Engineer: The target is an HTH tetR-type domain-containing protein: MRYSQDHKAQTHQRIIKEASVRFRRDGIGATGLQPLMKALGLTHGGFYSHFKSKDELVEKALQAAGEEVDVRCAELFAQEHPLEAFIDAYLSEWHQTSPDQGCPLPTMSSELGQRGQPSPSSDVILDSRLKQVETALGGPNAADQSIIVMSTLVGALMLSRSVESAELARRILDITRDFLKQQAD

The starting minibinder is: DPARILNRIIIEKDEAFENILDTFGYSEEEREELTEEHDEFIGRFFDAFAEEFGINPDEQEFSEDNL

This is the structural model for those sequences.
Amino acid sequence: MRYSQDHKAQTHQRIIKEASVRFRRDGIGATGLQPLMKALGLTHGGFYSHFKSKDELVEKALQAAGEEVDVRCAELFAQEHPLEAFIDAYLSEWHQTSPDQGCPLPTMSSELGQRGQPSPSSDVILDSRLKQVETALGGPNAADQSIIVMSTLVGALMLSRSVESAELARRILDITRDFLKQQAD
Amino acid sequence: DPARILNRIIIEKDEAFENILDTFGYSEEEREELTEEHDEFIGRFFDAFAEEFGINPDEQEFSEDNL
Repeated sequence: MRYSQDHKAQTHQRIIKEASVRFRRDGIGATGLQPLMKALGLTHGGFYSHFKSKDELVEKALQAAGEEVDVRCAELFAQEHPLEAFIDAYLSEWHQTSPDQGCPLPTMSSELGQRGQPSPSSDVILDSRLKQVETALGGPNAADQSIIVMSTLVGALMLSRSVESAELARRILDITRDFLKQQAD
Repeated sequence: DPARILNRIIIEKDEAFENILDTFGYSEEEREELTEEHDEFIGRFFDAFAEEFGINPDEQEFSEDNL
């Protein structure tokens, strides 16, 4: 071999990580393969030495984003008031302004849905959050309530990022946060 | 070295594609669609060339430093 398998595996992960950031920041359609590879010192041909298609990279990048968020969510749900901690973090100013490091559901998963290309990785990411929220809610209706909580969180975050009015964006986050925390009781 | 040749050819195809995009006034949506079609073409070209000339992608680093 002309270079080690460890080097190729490390490069493979660098591509996935960079793609995960760019897809969440700029969108999947807006992220071209050539600029992505160039940022890593690789060529367009280098992409095809690692992946068969952009769709394969999208799936791997979505999985990687989900795993990254899983680590942060595990910390949040270990806190004394896990549901409140999660709601506060999800609708935080940091999360609103950092899509490149945030939950892939309102970004990558939403774009895939719009393209008619639903992904099993979206199922896994959402199911993980639904289970954590259900456990934190407790009670006989927790499974259904977890769907409402997650749908509301994702919708509020998407709307807050999309509106031009800073006042409206802040109201969306504040009112939704307060409502969800009140319902968690 | 067929792998280096493949790498250079793909770079040349990318440069020609970018020149076409820069020359004609495409909308942002049109540029995204054309770029997707171009990327798919490059993938098919890579696979066909590698098969024809016996290139194992796992044995080569396709980097800017390896042209």

All structures and effects discussed here are computed predictions, plausible but untested by experiment.

What do D14N and H38E do to the binder?

Analyst: Predicted affinity falls sharply. The binder's Asp14 lies against target Gln34 and hydrogen-bonds to target His44, which binder His38 only grazes. The variant cannot be placed reliably. Losing the acid beside His44 may matter, but the two replacements cannot be separated.

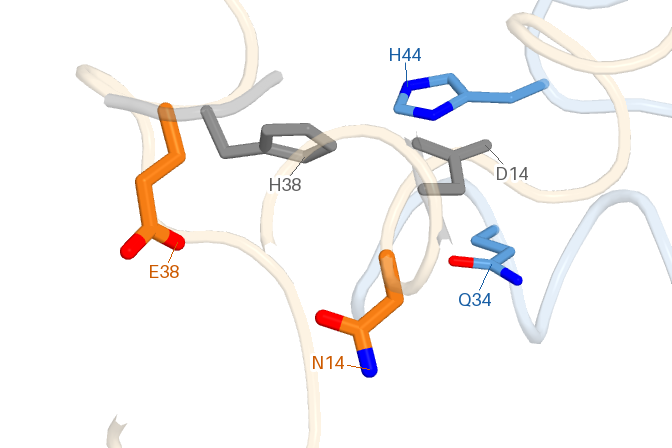
D14N and H38E on the parent's pose near target Gln34 and His44, with old side chains gray, new ones orange and target residues blue. Dashes in these pictures mark polar contacts in a single prediction; the text follows the consensus of the predictions, so the two can differ.

Engineer: What about E28R with Q60Y?

Analyst: This variant is predicted to bind more tightly and becomes the parent sequence. In the binder's loop, position 60 trades a backbone hydrogen bond to target Tyr3 for contact with target Met1, a reasonable partner for an aromatic ring. In helix 2, Arg28 brushes target Ala30, whereas Glu28 has no lasting contact. Either could contribute.

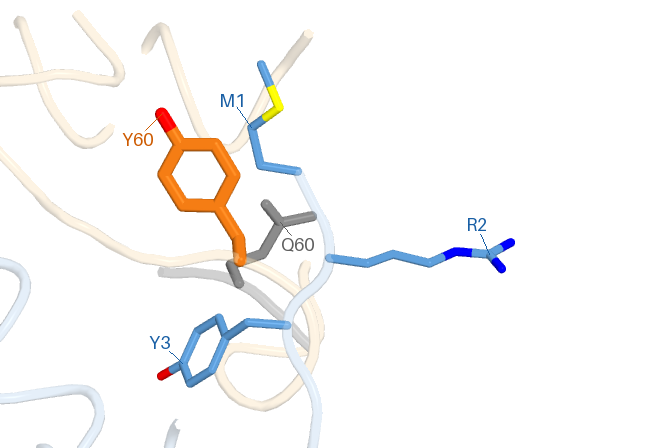
Q60Y beside target Met1, Arg2 and Tyr3.

Engineer: And I10V with G43P?

Analyst: They are predicted to destabilize the complex severely, leaving no dependable pose. Ile10, in binder helix 1, rests against target His44 and Gly45, while binder Gly43 skims target Tyr48. Valine may be too short, and proline may disrupt helix 2.

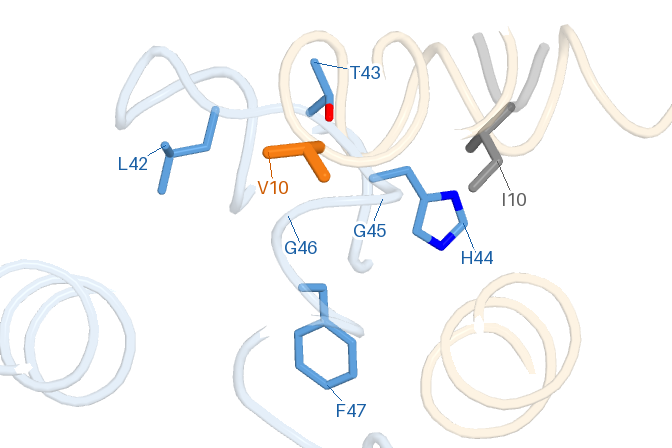
I10V on the parent's pose near target Thr43, His44 and Gly45.

Engineer: How do S63D and E64Y fare?

Analyst: Predicted affinity rises, and both enter the parent sequence. Binder Glu64 has a salt bridge to target Lys38 and a backbone hydrogen bond with Gly41. Tyr64 instead lies across target Lys38, Gly41, Leu42 and Thr43 and hydrogen-bonds to Gln34, plausibly a better use of this partly polar patch. Binder position 63 stays against Leu42. Other contacts appear too, including a salt bridge from binder Glu59 to target Arg2.

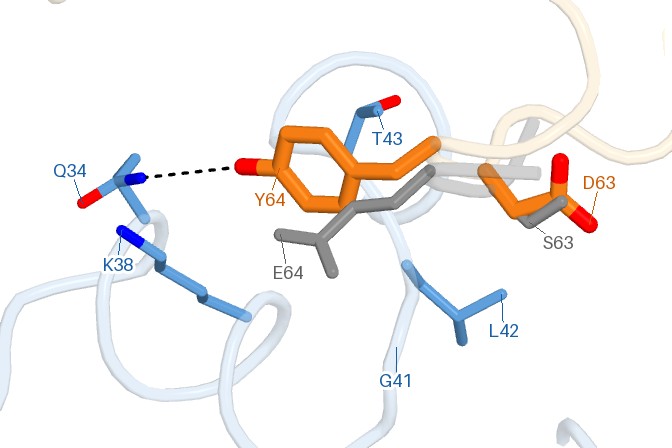
E64Y and S63D with target Gln34, Lys38 and Leu42.

Engineer: What happens with E18K and Y60F?

Analyst: The variant is predicted to bind much more weakly, and its placement is uncertain. In the current parent, binder Glu18 and Tyr60 only graze target Gln34 and Tyr3, respectively. Such faint contacts don't explain the loss.

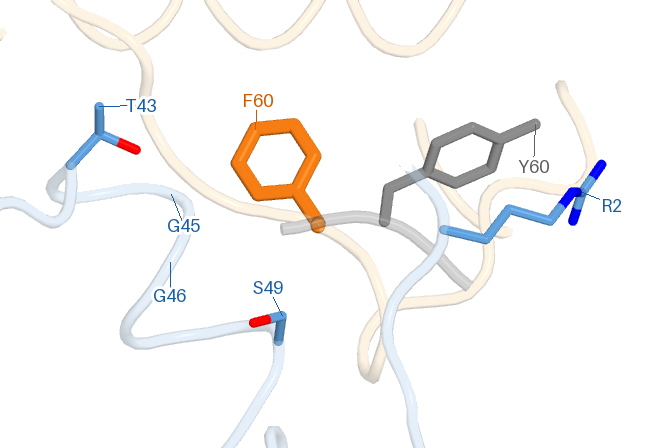
Y60F on the parent's pose, with target Arg2, Thr43 and Ser49.

Engineer: What about N19E, D63S and Y64E?

Analyst: Predicted affinity falls. Binder position 19 makes no lasting contact, and position 63 stays against target Leu42. Glu64 recovers its salt bridge to target Lys38 but gives up the ring's broad contact and the bond to Gln34, suggesting that those are worth more than the charge pair.

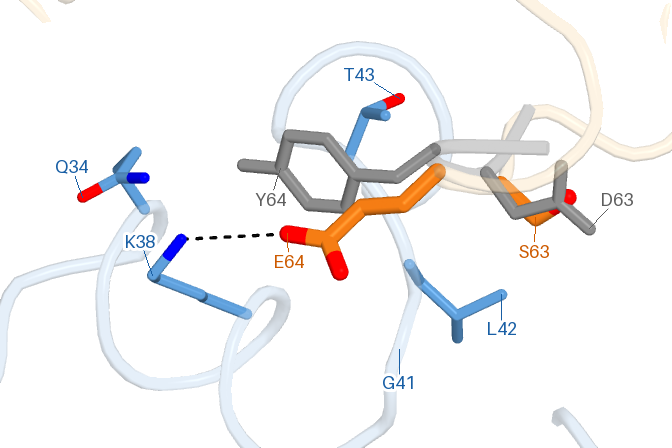
Y64E and D63S near target Gln34, Lys38 and Leu42.

Engineer: And E61H with Y64L?

Analyst: Predicted affinity drops steeply. Binder Leu64 covers the same patch as tyrosine but has no hydroxyl for target Gln34. His61 loses glutamate's hydrogen bond to target His7 while gaining a backbone bond with Met1, and binder Asp63 leaves target Leu42. Either lost hydrogen bond could matter.

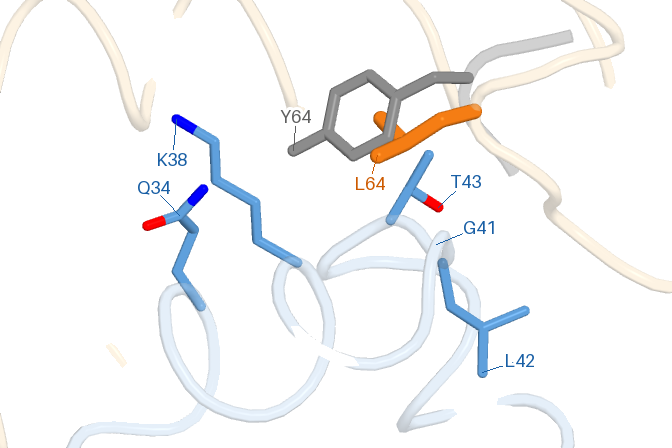
Y64L with target Gln34, Lys38 and Thr43.

Engineer: What do I10F, Y64I and N66I do together?

Analyst: They are predicted to destabilize the complex greatly. Binder Ile64 also lacks the bond to target Gln34. Phe10 keeps target Gly45 but loses His44, perhaps because a ring fits poorly there, and binder position 66 stays peripheral. New hydrogen bonds to target Lys8 and Thr11 apparently don't compensate.

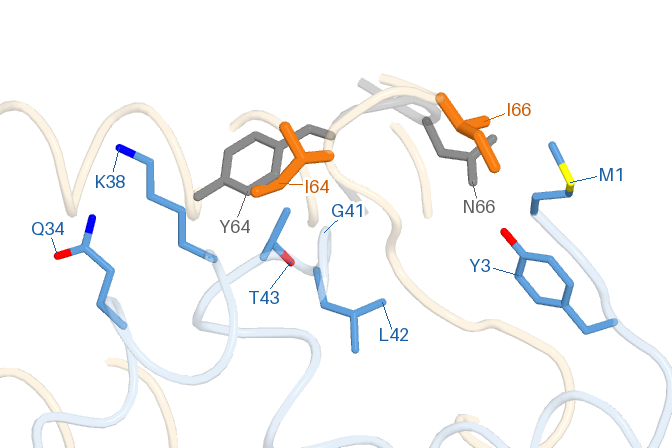
Y64I and N66I with target Met1, Tyr3, Gln34 and Lys38.

Engineer: How about A48S, E61D and D63S?

Analyst: Predicted affinity is essentially unchanged, so the parent sequence stays. The binder's shorter Asp61 keeps target Tyr3 but loses the bond to His7, which suggests that bond is dispensable. Binder Ser63 only brushes target Leu42 and its neighbors, and position 48 has no lasting contact.

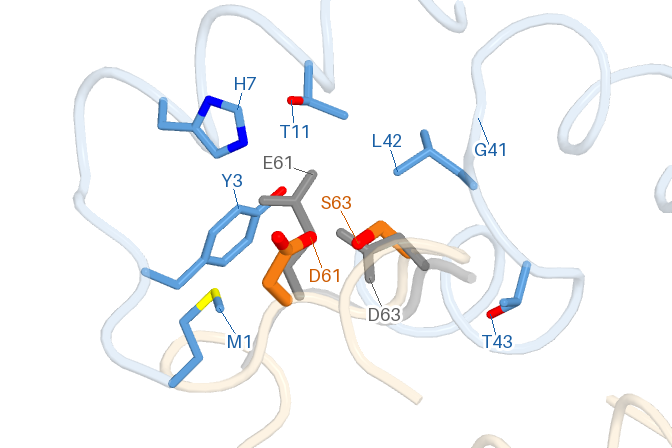
E61D and D63S near target Tyr3, His7 and Leu42.

Engineer: What comes of D39K with Y64F?

Analyst: This variant is predicted to bind far more weakly, with no reliable pose. Asp39, in binder helix 2, hydrogen-bonds to target His44 and the backbone of Leu33, and also has a backbone bond to Tyr48. A long, positive lysine probably cannot replace that compact acceptor. Phe64 also lacks the hydroxyl for target Gln34, so both replacements are suspect.

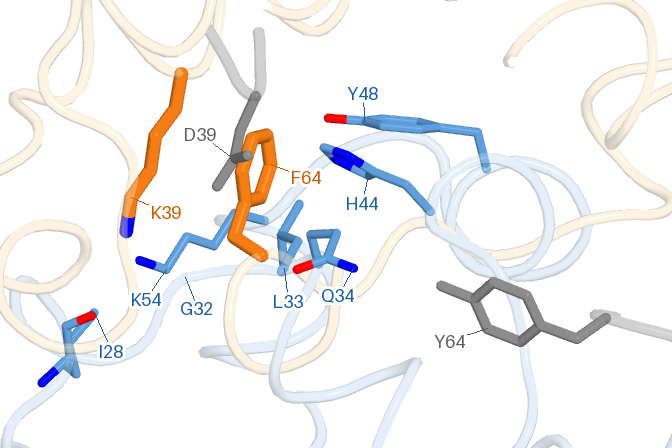
D39K and Y64F on the parent's pose, with target Leu33, Gln34, His44 and Tyr48.

Engineer: And A48S, A50V and D63S?

Analyst: They are predicted to stabilize the complex, and all three join the parent sequence. Binder positions 48 and 50, in helix 2, make no steady target contact before or after, and Ser63 remains against target Leu42. Binder Tyr64 gains a backbone bond with target Gly41, while binder Glu36 loses its salt bridge to target Arg115. These contacts don't clearly explain the gain, which may be indirect.

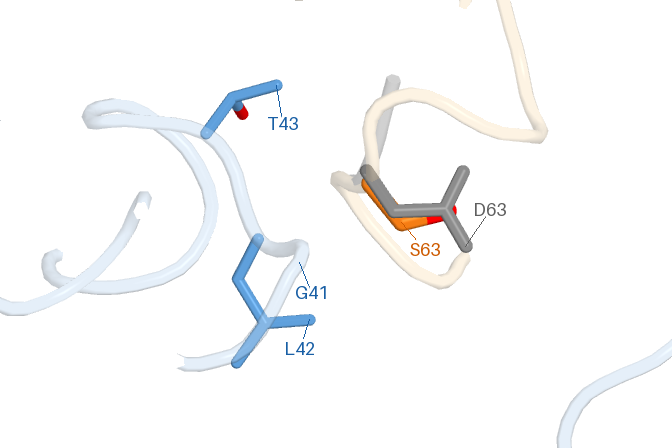
D63S beside target Gly41, Leu42 and Thr43.

Engineer: What about N7S, E32M and N66Y?

Analyst: The variant is predicted to bind more weakly. Binder Asn7 hydrogen-bonds to target Thr43, which the shorter serine scarcely reaches, a possible cause. Met32 keeps glutamate's contacts with target Gly29 and Ala30, and binder position 66 remains unengaged. The bond from binder Tyr64 to target Gln34 also disappears.

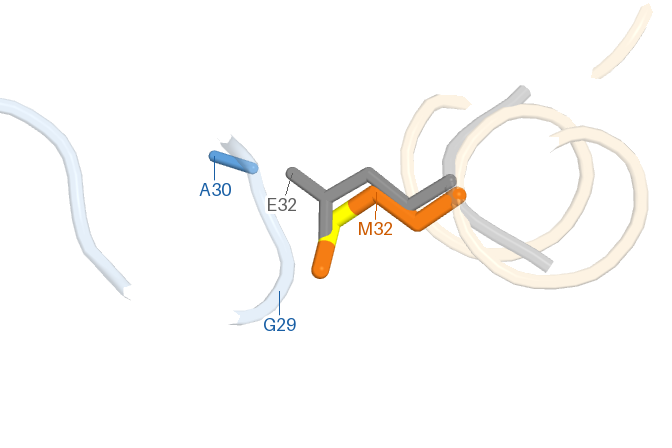
E32M beside target Gly29 and Ala30.

Engineer: How do D14T, F46L and P57V turn out?

Analyst: Predicted affinity falls. Binder Thr14 keeps the hydrogen bond to target His44, and Val57, like proline, meets target Ser49. Binder Phe46 spans target Gly45, Tyr48 and Ser49, but leucine misses Ser49, as binder Phe62 now does too. Reduced coverage is a plausible cause, though it isn't isolated.

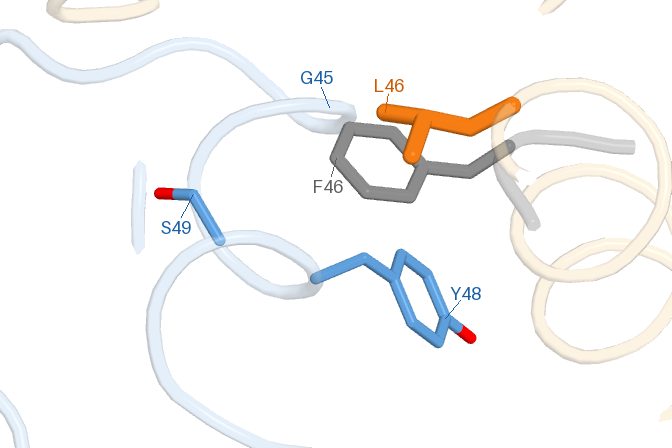
F46L with target Gly45, Tyr48 and Ser49.

Engineer: And E32D, E40D and I42E?

Analyst: They are predicted to destabilize the complex strongly. Binder Ile42 sits against target His44 and Tyr48. Glu42 hydrogen-bonds to both, but confining a charge beside those rings may cost more than the bonds return. The shorter Asp32 also withdraws from target Gly29 and Ala30, and Asp40 loses a faint contact with Tyr48.

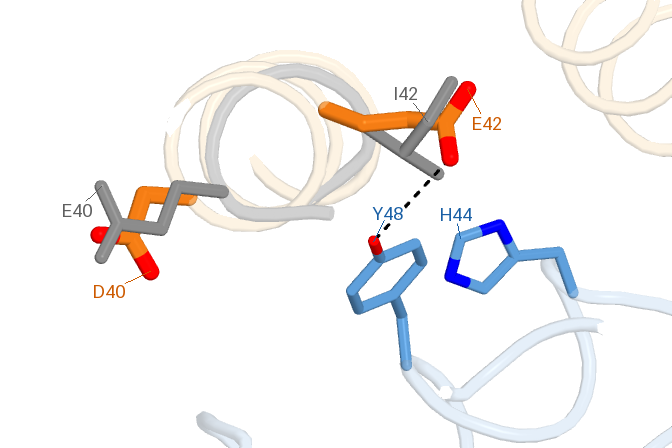
I42E and E40D near target His44 and Tyr48.

Engineer: What do E61D and F62W do?

Analyst: Predicted affinity holds about level, and the parent sequence is retained. Binder Trp62 keeps phenylalanine's backbone bonds to target Thr43 and its contacts with Gly45, Gly46 and Ser49, so either ring seems to fit. Asp61 again loses target His7 without evident cost.

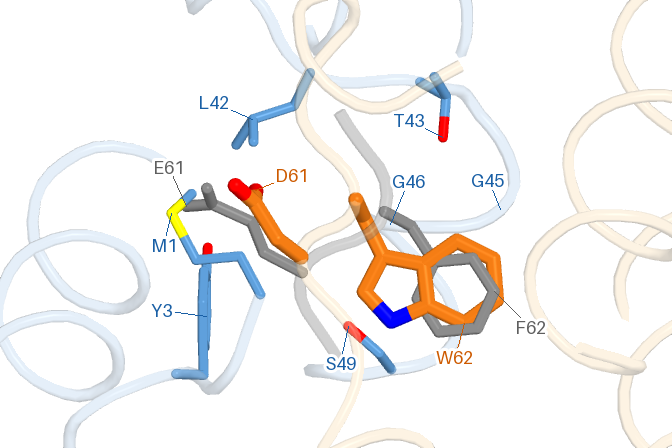
F62W and E61D with target Tyr3, Thr43, Gly45 and Ser49.

Engineer: Which design is best overall?

Analyst: The one carrying E28R, A48S, A50V, Q60Y and E64Y. It is predicted to bind far more tightly than the start, with a confidently modelled interface: DPARILNRIIIEKDEAFENILDTFGYSREEREELTEEHDEFIGRFFDSFVEEFGINPDEYEFSYDNL

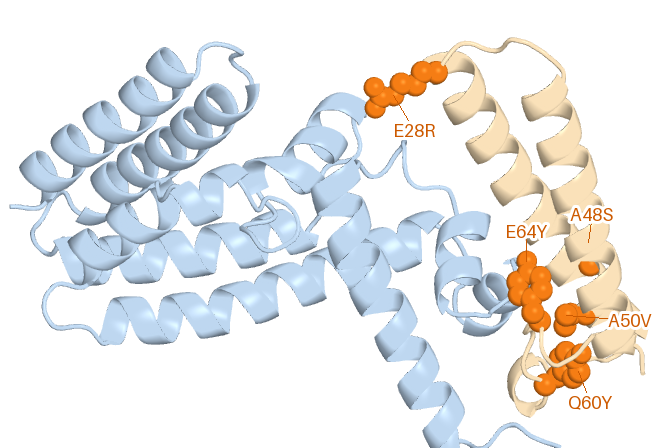
The final complex, with the target pale blue, the binder pale orange and side chains that differ from the start as orange spheres.

Engineer: What does this target want from a binder?

Analyst: The predictions favor a binder that surrounds the target's stretch from Gly41 to Ser49. On the binder's helices, they favor compact polar groups: Asn7 for target Thr43, and Asp14 and Asp39 for target His44. Beside these, the binder's Ile10, Ile11, Ile42 and Phe46 supply nonpolar contact. In its loop, they favor an aromatic ring at 62 and tyrosine at 64, which both covers the surface and reaches target Gln34. Binder Asp58 pairs with target Lys8, though it is never varied, while 61 seems to accept either acid and 63 serine or aspartate.

The predictions disfavor variants with lysine at binder position 39, an acid at 42, proline in helix 2, smaller side chains at 7 or 46, or substitutes for Ile10 or Tyr64, as well as E18K with Y60F. Because every variant combines replacements, each single-position preference remains an inference.